# A minibinder on the helical face of an RNase III domain

The surface covered by this binder lay on the RNase III domain of ribonuclease 3 from Leuconostoc mesenteroides subsp. mesenteroides. It was mostly helical, with nonpolar target residues such as isoleucine, methionine and phenylalanine interspersed with polar and charged ones. The binder was a 64-residue protein that met this surface with three helices.

Target sequence: KSYILKKFNISFNDESLLTEALTQRNYLNEHPDEKGRDYQRLEFLGDSVMQMIVAEYLFKRYPDWHEGQLTEMRIAMVQTRSFAHFSRMVHLNEGIRLGKGEEMSGARDRDSLLEDIWEAFIGALYLDQG

Starting binder sequence: QNFFAELLDELFYRFDDEDYDAFVQVFVDHGGGDLALYPKFRANVEKFRRDMKEAVEERDRRRQ

Computed backbone of the complex, before any changes:
């Protein structure tokens, strides 16, 4: 986990944020003595953070593009496939704490979950890095 | 440099042909534009891909 994040020059000051981002609700339901939250609030934040990060990136890099061009590229950049791919590149999929039913159903390799996890990860990183 | 901008560079630099084909396909599948605009969007995707490669390679040369 730490080693993988170092490959992309990512580190957490508060690793509990990363643990939260990687924790599914069903995992917590199955472990009632464990304190903590699932990833959904971080996902909510991360969705907005990713939109802003990509918009700023495009705005600065392509000053000659009209708003429509920026919007079209942003939509392509933030699609489910992109975020799921990011999760796999950083190996977030390997660290997700899943409920037993979700594990058996193959959720660890499901693009929709990996998109949600990416957003939660970014929300956590945003809070931790400032 | 912005930490998140560098992260985006590293992530998108690793996208392959299939990933960038998916960029264009999102536009086509959702009727996101006039068919006459499709070649322009494809050109923008190609420019983005080229610029990303150049940015990462320039950074790597500076770091040796």
């Amino acid at each position: 986990k730490s080693y993988i994040l170092k490959k992309f020059n990512i580190s957490f000051n508060d690793e509990s944020l990363l643990t939260e981002a990687l924790t599914q609700r069903n995992y917590l339901n199955e472990h009632p003595d464990e304190k903590g939250r699932d990833y959904q609030r971080l996902e909510f934040l991360g969705d907005s953070v990713m939109q802003m990060i990509v918009a700023e990136y495009l705005f600065k890099r392509y000053p000659d593009w009209h708003e429509g061009q920026l919007t079209e590229m942003r939509i392509a950049m933030v699609q489910t496939r992109s975020f799921a791919h990011f999760s796999r590149m950083v190996h977030l999929n390997e660290g997700i704490r899943l409920g037993k039913g979700e594990e058996m159903s193959g959720a660890r390799d499901r693009d929709s979950l990996l998109e949600d996890i990416w957003e939660a990860f970014i929300g956590a990183l945003y809070l931790d890095q400032g | 440099q912005n930490f998140f901008a560098e992260l985006l560079d590293e992530l998108f630099y690793r996208f392959d042909d299939e990933d960038y084909d998916a960029f264009v396909q999102v536009f086509v599948d959702h009727g996101g534009g006039d068919l006459a605009l499709y070649p322009k969007f494809r050109a923008n995707v190609e420019k983005f891909r080229r610029d990303m490669k150049e940015a990462v390679e320039e950074r790597d040369r500076r770091r040796q």

Every judgment about binding here came from evaluating the interface of a predicted structure, so neither structures nor outcomes were measured. Each mutant was made from the best design so far and compared with it.

## The first and second helices

Changing binder phenylalanine 4 to leucine was predicted to be tolerated. The ring had rested against target Ile53, Leu125 and Tyr126, whereas the smaller leucine reached only Ile53. The lost contacts were apparently dispensable or offset elsewhere, and the starting design stayed in place.

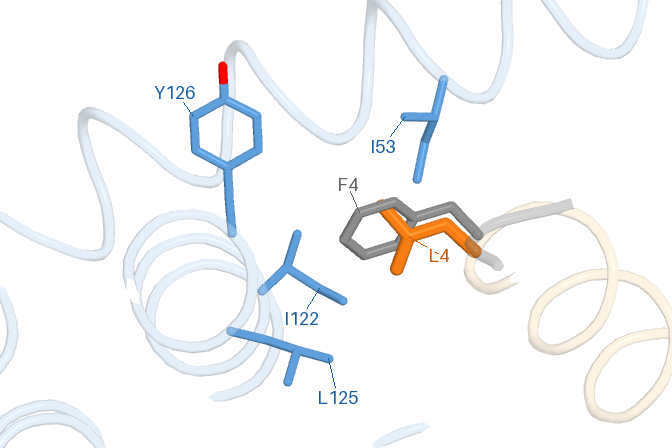
Binder phenylalanine 4 (gray, old) to leucine (orange, new), with target Ile53, Leu125 and Tyr126 in blue. The close-ups each come from a single predicted structure, whose polar contacts are dashed; the text counts only contacts that most of the models share.

A mutant combining binder phenylalanine 4 to tyrosine, phenylalanine 23 to methionine and phenylalanine 27 to methionine was favored by the calculation and became the best design so far. Tyr4 kept only target Ile53. Met23 held target Ala76 and Met77 but gave up Met73, while Met27 kept target Glu72 and added Ala76. Flexible methionines may have fitted this target helix better than rigid rings, although no mutation was isolated.

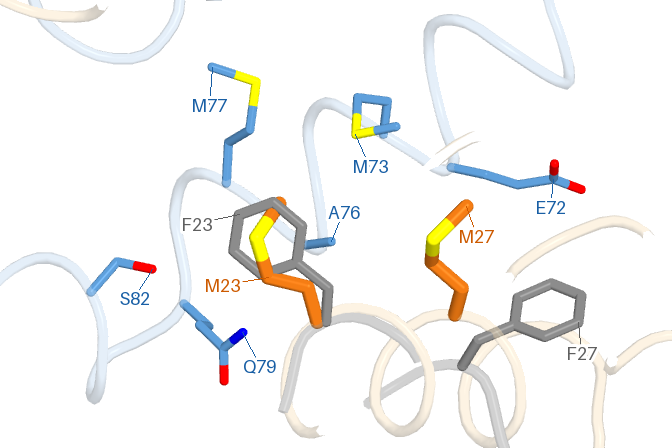
Binder phenylalanines 23 and 27 to methionine, beside target Glu72, Met73, Ala76 and Met77.

Together, binder leucine 7 to lysine, leucine 11 to isoleucine and asparagine 44 to threonine were predicted to be severely damaging and were dropped. Previously, Leu7 had touched target Phe8, Leu11 had nestled among target Phe86, Met89 and Trp118, and Asn44 had met target Trp65. The mutant could not be placed reliably, leaving its contacts unknown. A charge facing nonpolar surface, or beta-branched residues within helices, could have been responsible.

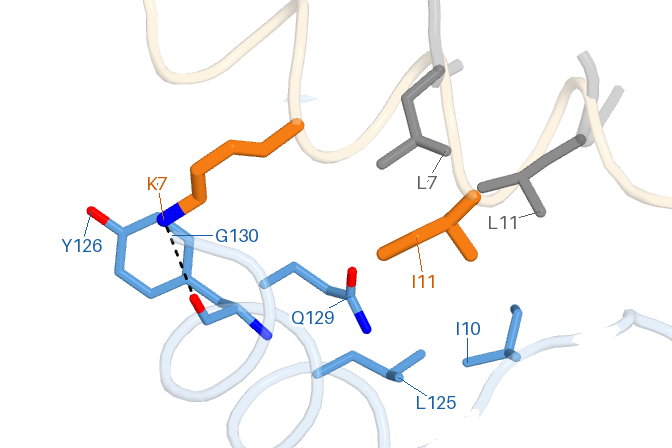
Binder leucine 7 to lysine and leucine 11 to isoleucine, with the earlier binder superimposed on the new pose and target Ile10, Leu125 and Tyr126 drawn.

Binder leucine 11 to tryptophan made little difference to the calculation and was not kept. The indole retained target Phe86 and Trp118 and exchanged Met89 for Ile122, suggesting that this hydrophobic patch had room for extra bulk without rewarding it.

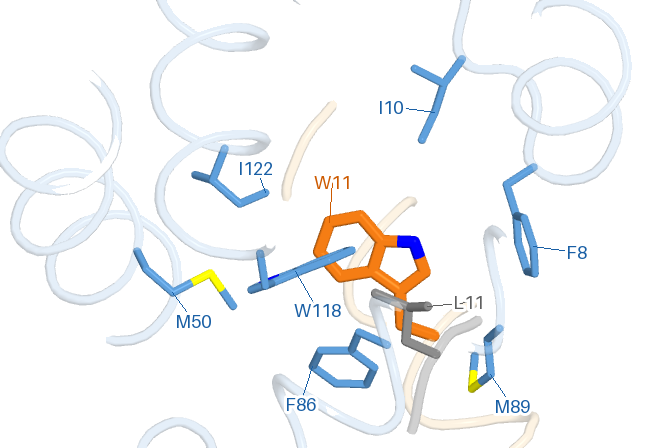
Binder leucine 11 to tryptophan, among target Phe86, Met89, Trp118 and Ile122.

Next door, binder phenylalanine 12 to methionine was predicted to be tolerated. Methionine reached the same target residues as the ring, Met77 and Phe86, so aromatic character seemed unnecessary here. With nothing gained overall, the binder kept Phe12.

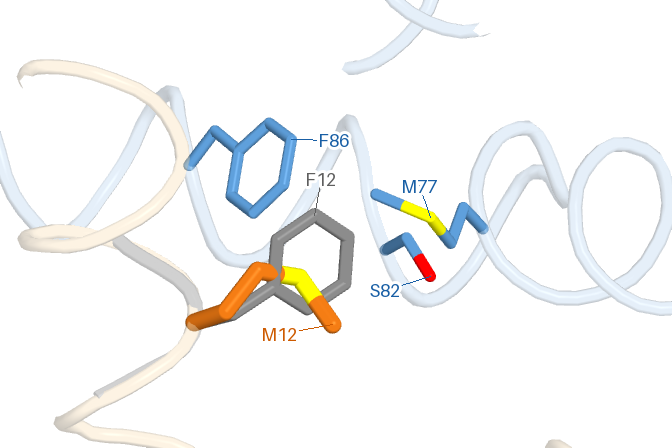
Binder phenylalanine 12 to methionine, facing target Met77, Ser82 and Phe86.

## The third helix and its neighbors

Pairing binder phenylalanine 3 to leucine with asparagine 44 to methionine was neutral in the calculation, and the pair was set aside. Leu3 kept target Ile10 but traded Leu125 for Gln129. Met44 stayed on target Trp65 and extended to Gln69, while binder His30 gained a hydrogen bond to target Glu72. Losses elsewhere, including the bond from binder Asp19 to target His85, may have balanced these additions.

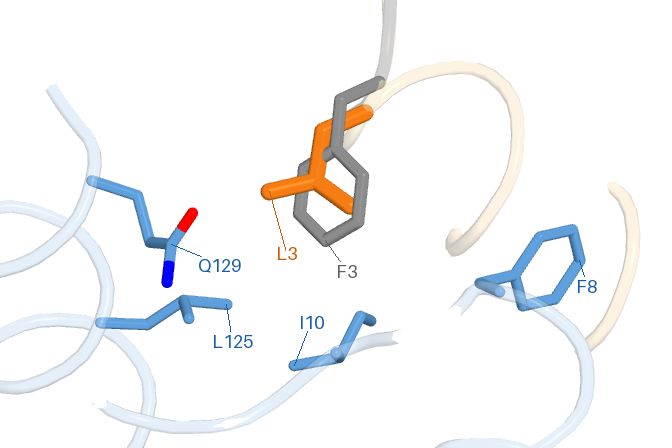
Binder phenylalanine 3 to leucine, near target Ile10, Leu125 and Gln129.

The mutation of binder methionine 52 to glutamine was predicted to be tolerated, though it was not adopted. Methionine had only grazed target Tyr57 and Arg61, and the new amide hydrogen-bonded to Tyr57. Such a bond replaces bonds to water, which may explain the lack of benefit.

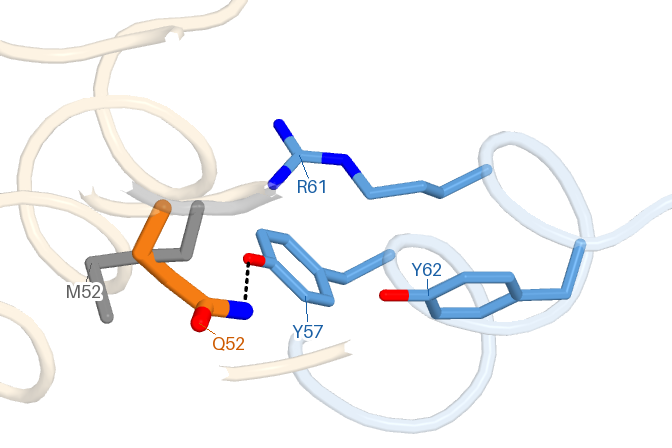
Binder methionine 52 to glutamine, with target Tyr57, Arg61 and Tyr62.

Binder glycine 31 to asparagine with asparagine 44 to methionine was slightly favored by the calculation, and both were carried forward. Gly31 had lacked a steady partner, but Asn31 hydrogen-bonded to target Glu72, as binder His30 now did too. Met44 again added target Gln69 to Trp65. Because Met44 had already appeared in a neutral mutant, the extra donor to the carboxylate was a plausible contributor, but neither mutation was tested alone.

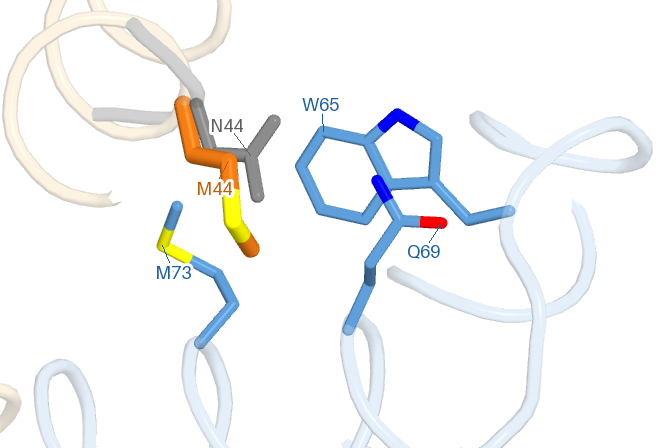
Binder asparagine 44 to methionine, beside target Trp65, Gln69 and Met73.

The combination of binder alanine 5 to glutamine, methionine 23 to isoleucine and phenylalanine 41 to valine was strongly disfavored by the calculation and discarded. Gln5 still lay against target Tyr57. However, Ile23 kept target Ala76 while losing Met77, and Val41 fell short of target Glu72, which also lost its bond to binder His30. Shorter, branched side chains may have loosened the fit along this target helix.

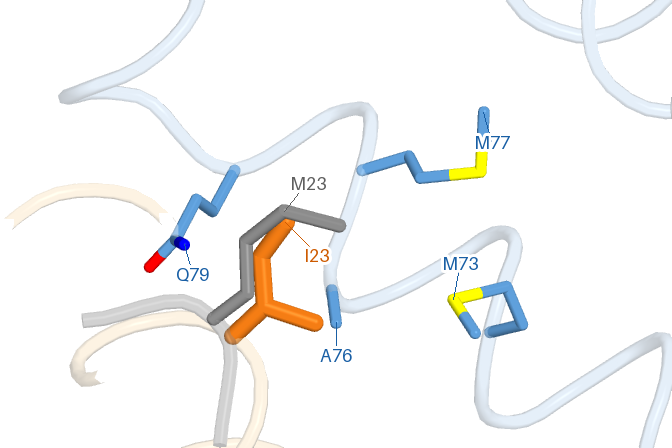
Binder methionine 23 to isoleucine, near target Met73, Ala76 and Met77.

Changing binder arginine 14 to lysine, asparagine 31 to tyrosine and aspartate 51 to tryptophan was predicted to be highly damaging, so none was retained. Lys14 kept target Met89 but shifted from Phe8 toward Tyr3 and Ile4, and Tyr31 still bonded to target Glu72. Trp51 replaced the aspartate's hydrogen bond to target Tyr62 with packing against Tyr62 and Trp65 and a backbone bond to Arg61. The new rings may have been awkward to accommodate, but the contacts did not clearly explain so large a decline.

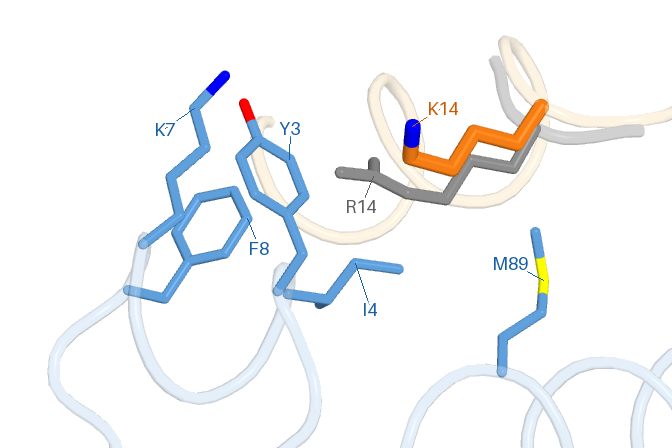
Binder arginine 14 to lysine, with target Tyr3, Ile4, Phe8 and Met89.

## The first helix and the interface margins

On its own, binder phenylalanine 3 to leucine was predicted to be tolerated and was not taken up. Leucine preserved the contacts with target Ile10 and Leu125 and added Gln129, so an aliphatic side chain appeared to serve this patch as well as a ring.

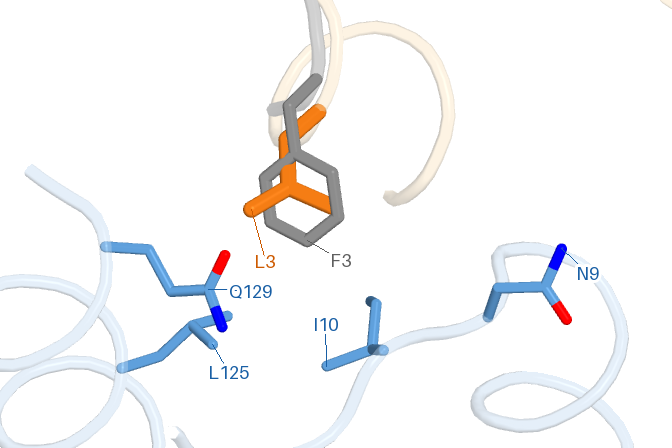
Binder phenylalanine 3 to leucine, alongside target Asn9, Ile10, Leu125 and Gln129.

When binder phenylalanine 3 to leucine came with valine 26 to alanine and methionine 52 to glutamine, the calculation was indifferent and the best design so far stood. Leu3 touched target Phe8 and Ile10, leaving Leu125. Ala26 merely brushed target Ile75 and Gln79, where valine had packed, and Gln52 again bonded to target Tyr57. The valine's bulk therefore seemed to matter little in this combination.

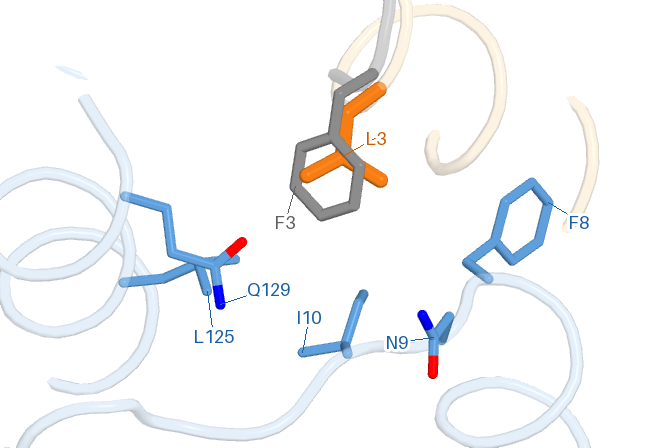
Binder phenylalanine 3 to leucine, with target Phe8, Ile10 and Leu125.

A mutant carrying binder arginine 14 to methionine, methionine 44 to histidine and alanine 55 to glutamate was predicted to be tolerated but went no further. Met14 removed a positive charge near target Lys7, kept Met89 and exchanged Phe8 for Ile4. His44 bonded to target Gln69 but left Trp65, and Glu55, like alanine, hardly reached target Arg61. Any electrostatic relief may have been canceled as binder His30 and Asn31 lost their bonds to target Glu72.

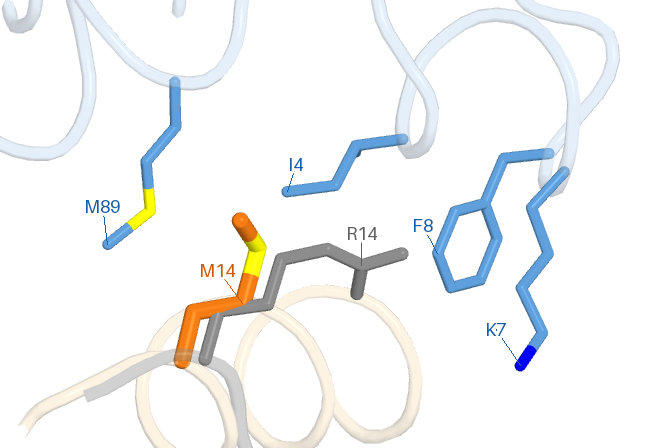
Binder arginine 14 to methionine, near target Ile4, Lys7, Phe8 and Met89.

Binder phenylalanine 12 to threonine was disfavored by the calculation and rejected. The ring had pressed against target Met77 and Phe86, which the short, polar threonine scarcely reached. Since methionine had been tolerated here, the likely requirement was a nonpolar side chain long enough to span the gap.

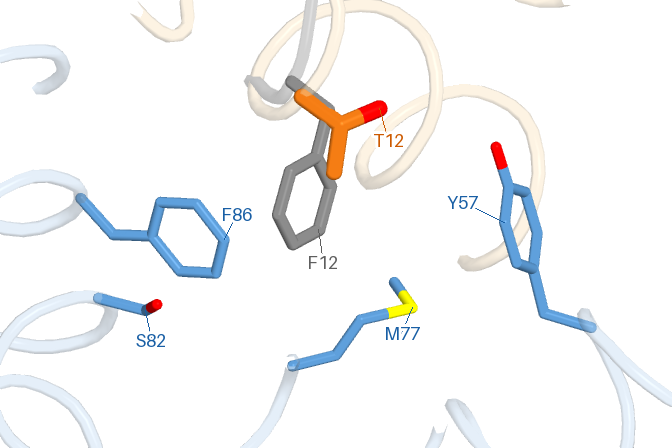
Binder phenylalanine 12 to threonine, facing target Tyr57, Met77 and Phe86.

For binder tyrosine 4 to glutamine, the prediction was essentially unchanged, and tyrosine remained. Glutamine held target Ile53 while giving up Leu125 and both the packing and the backbone hydrogen bond at Gly130. As with leucine earlier, contacts beyond target Ile53 appeared optional.

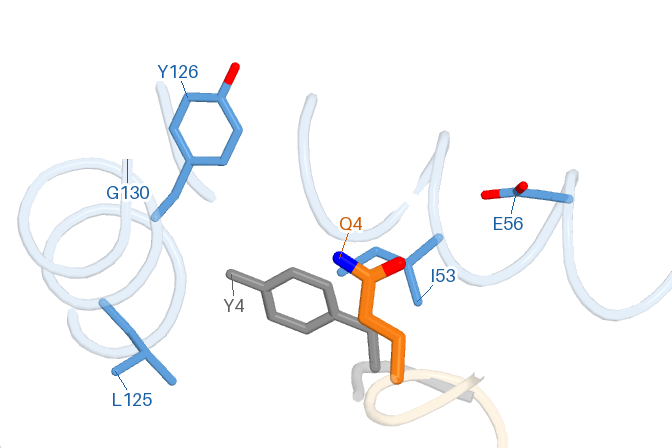
Binder tyrosine 4 to glutamine, beside target Ile53, Leu125 and Gly130.

Binder phenylalanine 3 to leucine plus valine 26 to alanine was predicted to be tolerated, without displacing the best design so far. Leu3 added target Gln129 to Ile10 and Leu125, while Ala26 kept target Gln79 and lost Ile75. Both positions again seemed able to accept smaller nonpolar groups.

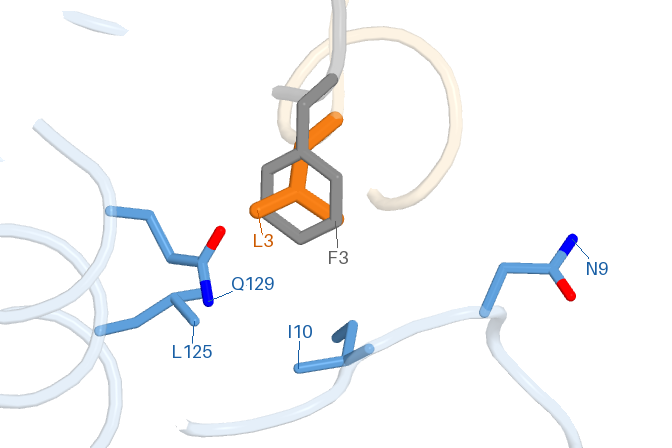
Binder phenylalanine 3 to leucine, shown with target Ile10, Leu125 and Gln129.

## Along the first and third helices

Mutating binder aspartate 9 to alanine was predicted to be slightly advantageous, and this became the best design so far. Aspartate had made a hydrogen bond to target Tyr57 and a salt bridge with Arg61, whereas alanine had no consistent partner. Those losses did not explain the improvement. Alanine's preference for helices or the avoided cost of stripping water from a carboxylate may have helped, as might new contacts such as binder Lys40 against target Gln69.

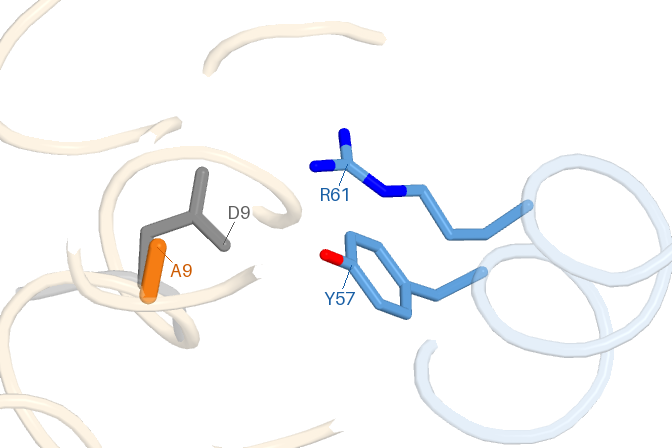
Binder aspartate 9 to alanine, with target Tyr57 and Arg61.

The pairing of binder tyrosine 4 to leucine and leucine 7 to valine was predicted to be damaging and was left behind. Leu4 touched target Ile53 and Leu125 but lost the bond to the Gly130 backbone. Val7 still met target Phe8, while binder Leu8 moved from target Ile53 and Val54 to Met50. Leucine had been tolerated at position 4 in the starting design, so suspicion fell on valine, a poorer helix former, though it was never tested alone.

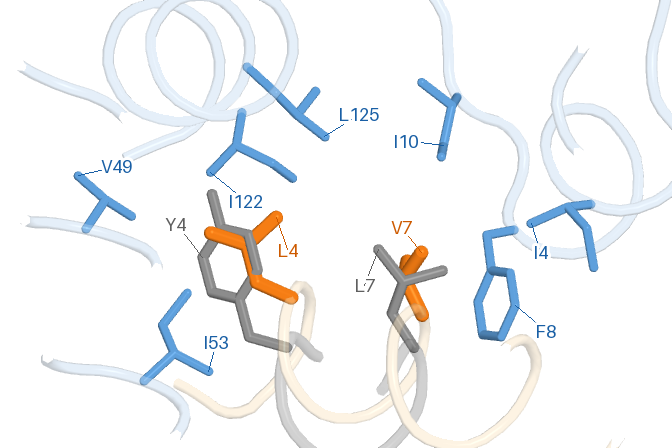
Binder tyrosine 4 to leucine and leucine 7 to valine, near target Phe8, Ile53 and Leu125.

Binder methionine 44 to arginine with arginine 59 to tyrosine was neither favored nor disfavored by the calculation and was not adopted. Arg44 kept target Trp65 and Gln69, reached Met73 and formed a salt bridge with Glu72. Tyr59 stayed on target Phe8 and replaced a like-charge approach to Lys7 with packing. These attractive changes may have been offset by losses, including the bond from binder His30 to target Glu72.

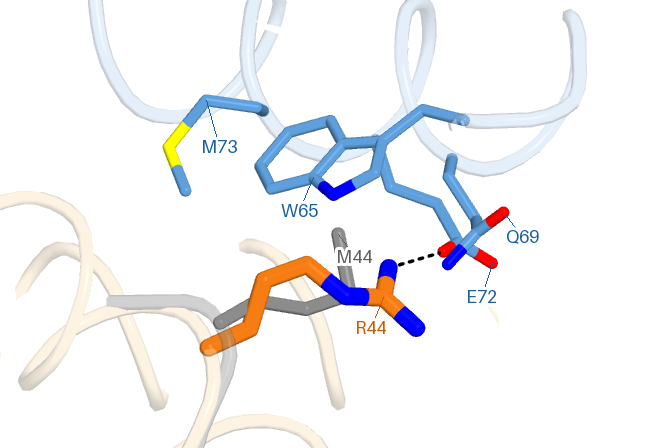
Binder methionine 44 to arginine, among target Trp65, Gln69, Glu72 and Met73.

## The interface as a whole

The best design overall carried phenylalanine 4 to tyrosine, aspartate 9 to alanine, phenylalanines 23 and 27 to methionine, glycine 31 to asparagine and asparagine 44 to methionine. The calculation strongly favored it over the start, and its interface was predicted with confidence.

Final binder sequence: QNFYAELLAELFYRFDDEDYDAMVQVMVDHNGGDLALYPKFRAMVEKFRRDMKEAVEERDRRRQ

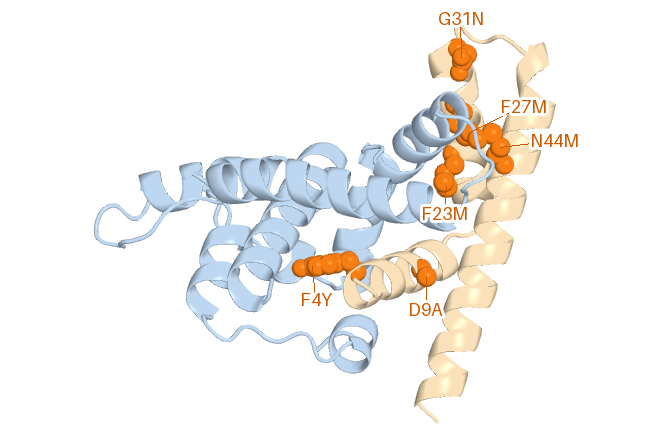
The final complex, with the target pale blue, the binder pale orange and side chains that differ from the start as orange spheres.

The predictions favored broad hydrophobic coverage of target Met77, Phe86, Met89 and Trp118, supplied by binder Leu11, Phe12, Phe15, Met23 and Phe48, although Phe15 and Phe48 were never varied. Position 11 accepted leucine or tryptophan, and position 12 called for the reach of phenylalanine or methionine. Favored combinations placed flexible methionines at binder positions 23 and 27 over target Ala76, a hydrogen-bond donor at 31 beside target Glu72, and methionine at 44 against target Trp65 and Gln69. Binder positions 3, 4, 26 and 52 were more permissive, and alanine was slightly preferred to aspartate at 9.

The calculation disfavored short, polar threonine at binder position 12. With less certainty about individual causes, it also argued against lysine or valine at 7, beta-branched replacements at 11, 23, 41 and 44, and bulky rings at 31 and 51. Overall, the predictions favored preserving the nonpolar fit, and an added hydrogen bond or salt bridge did not reliably bring a benefit.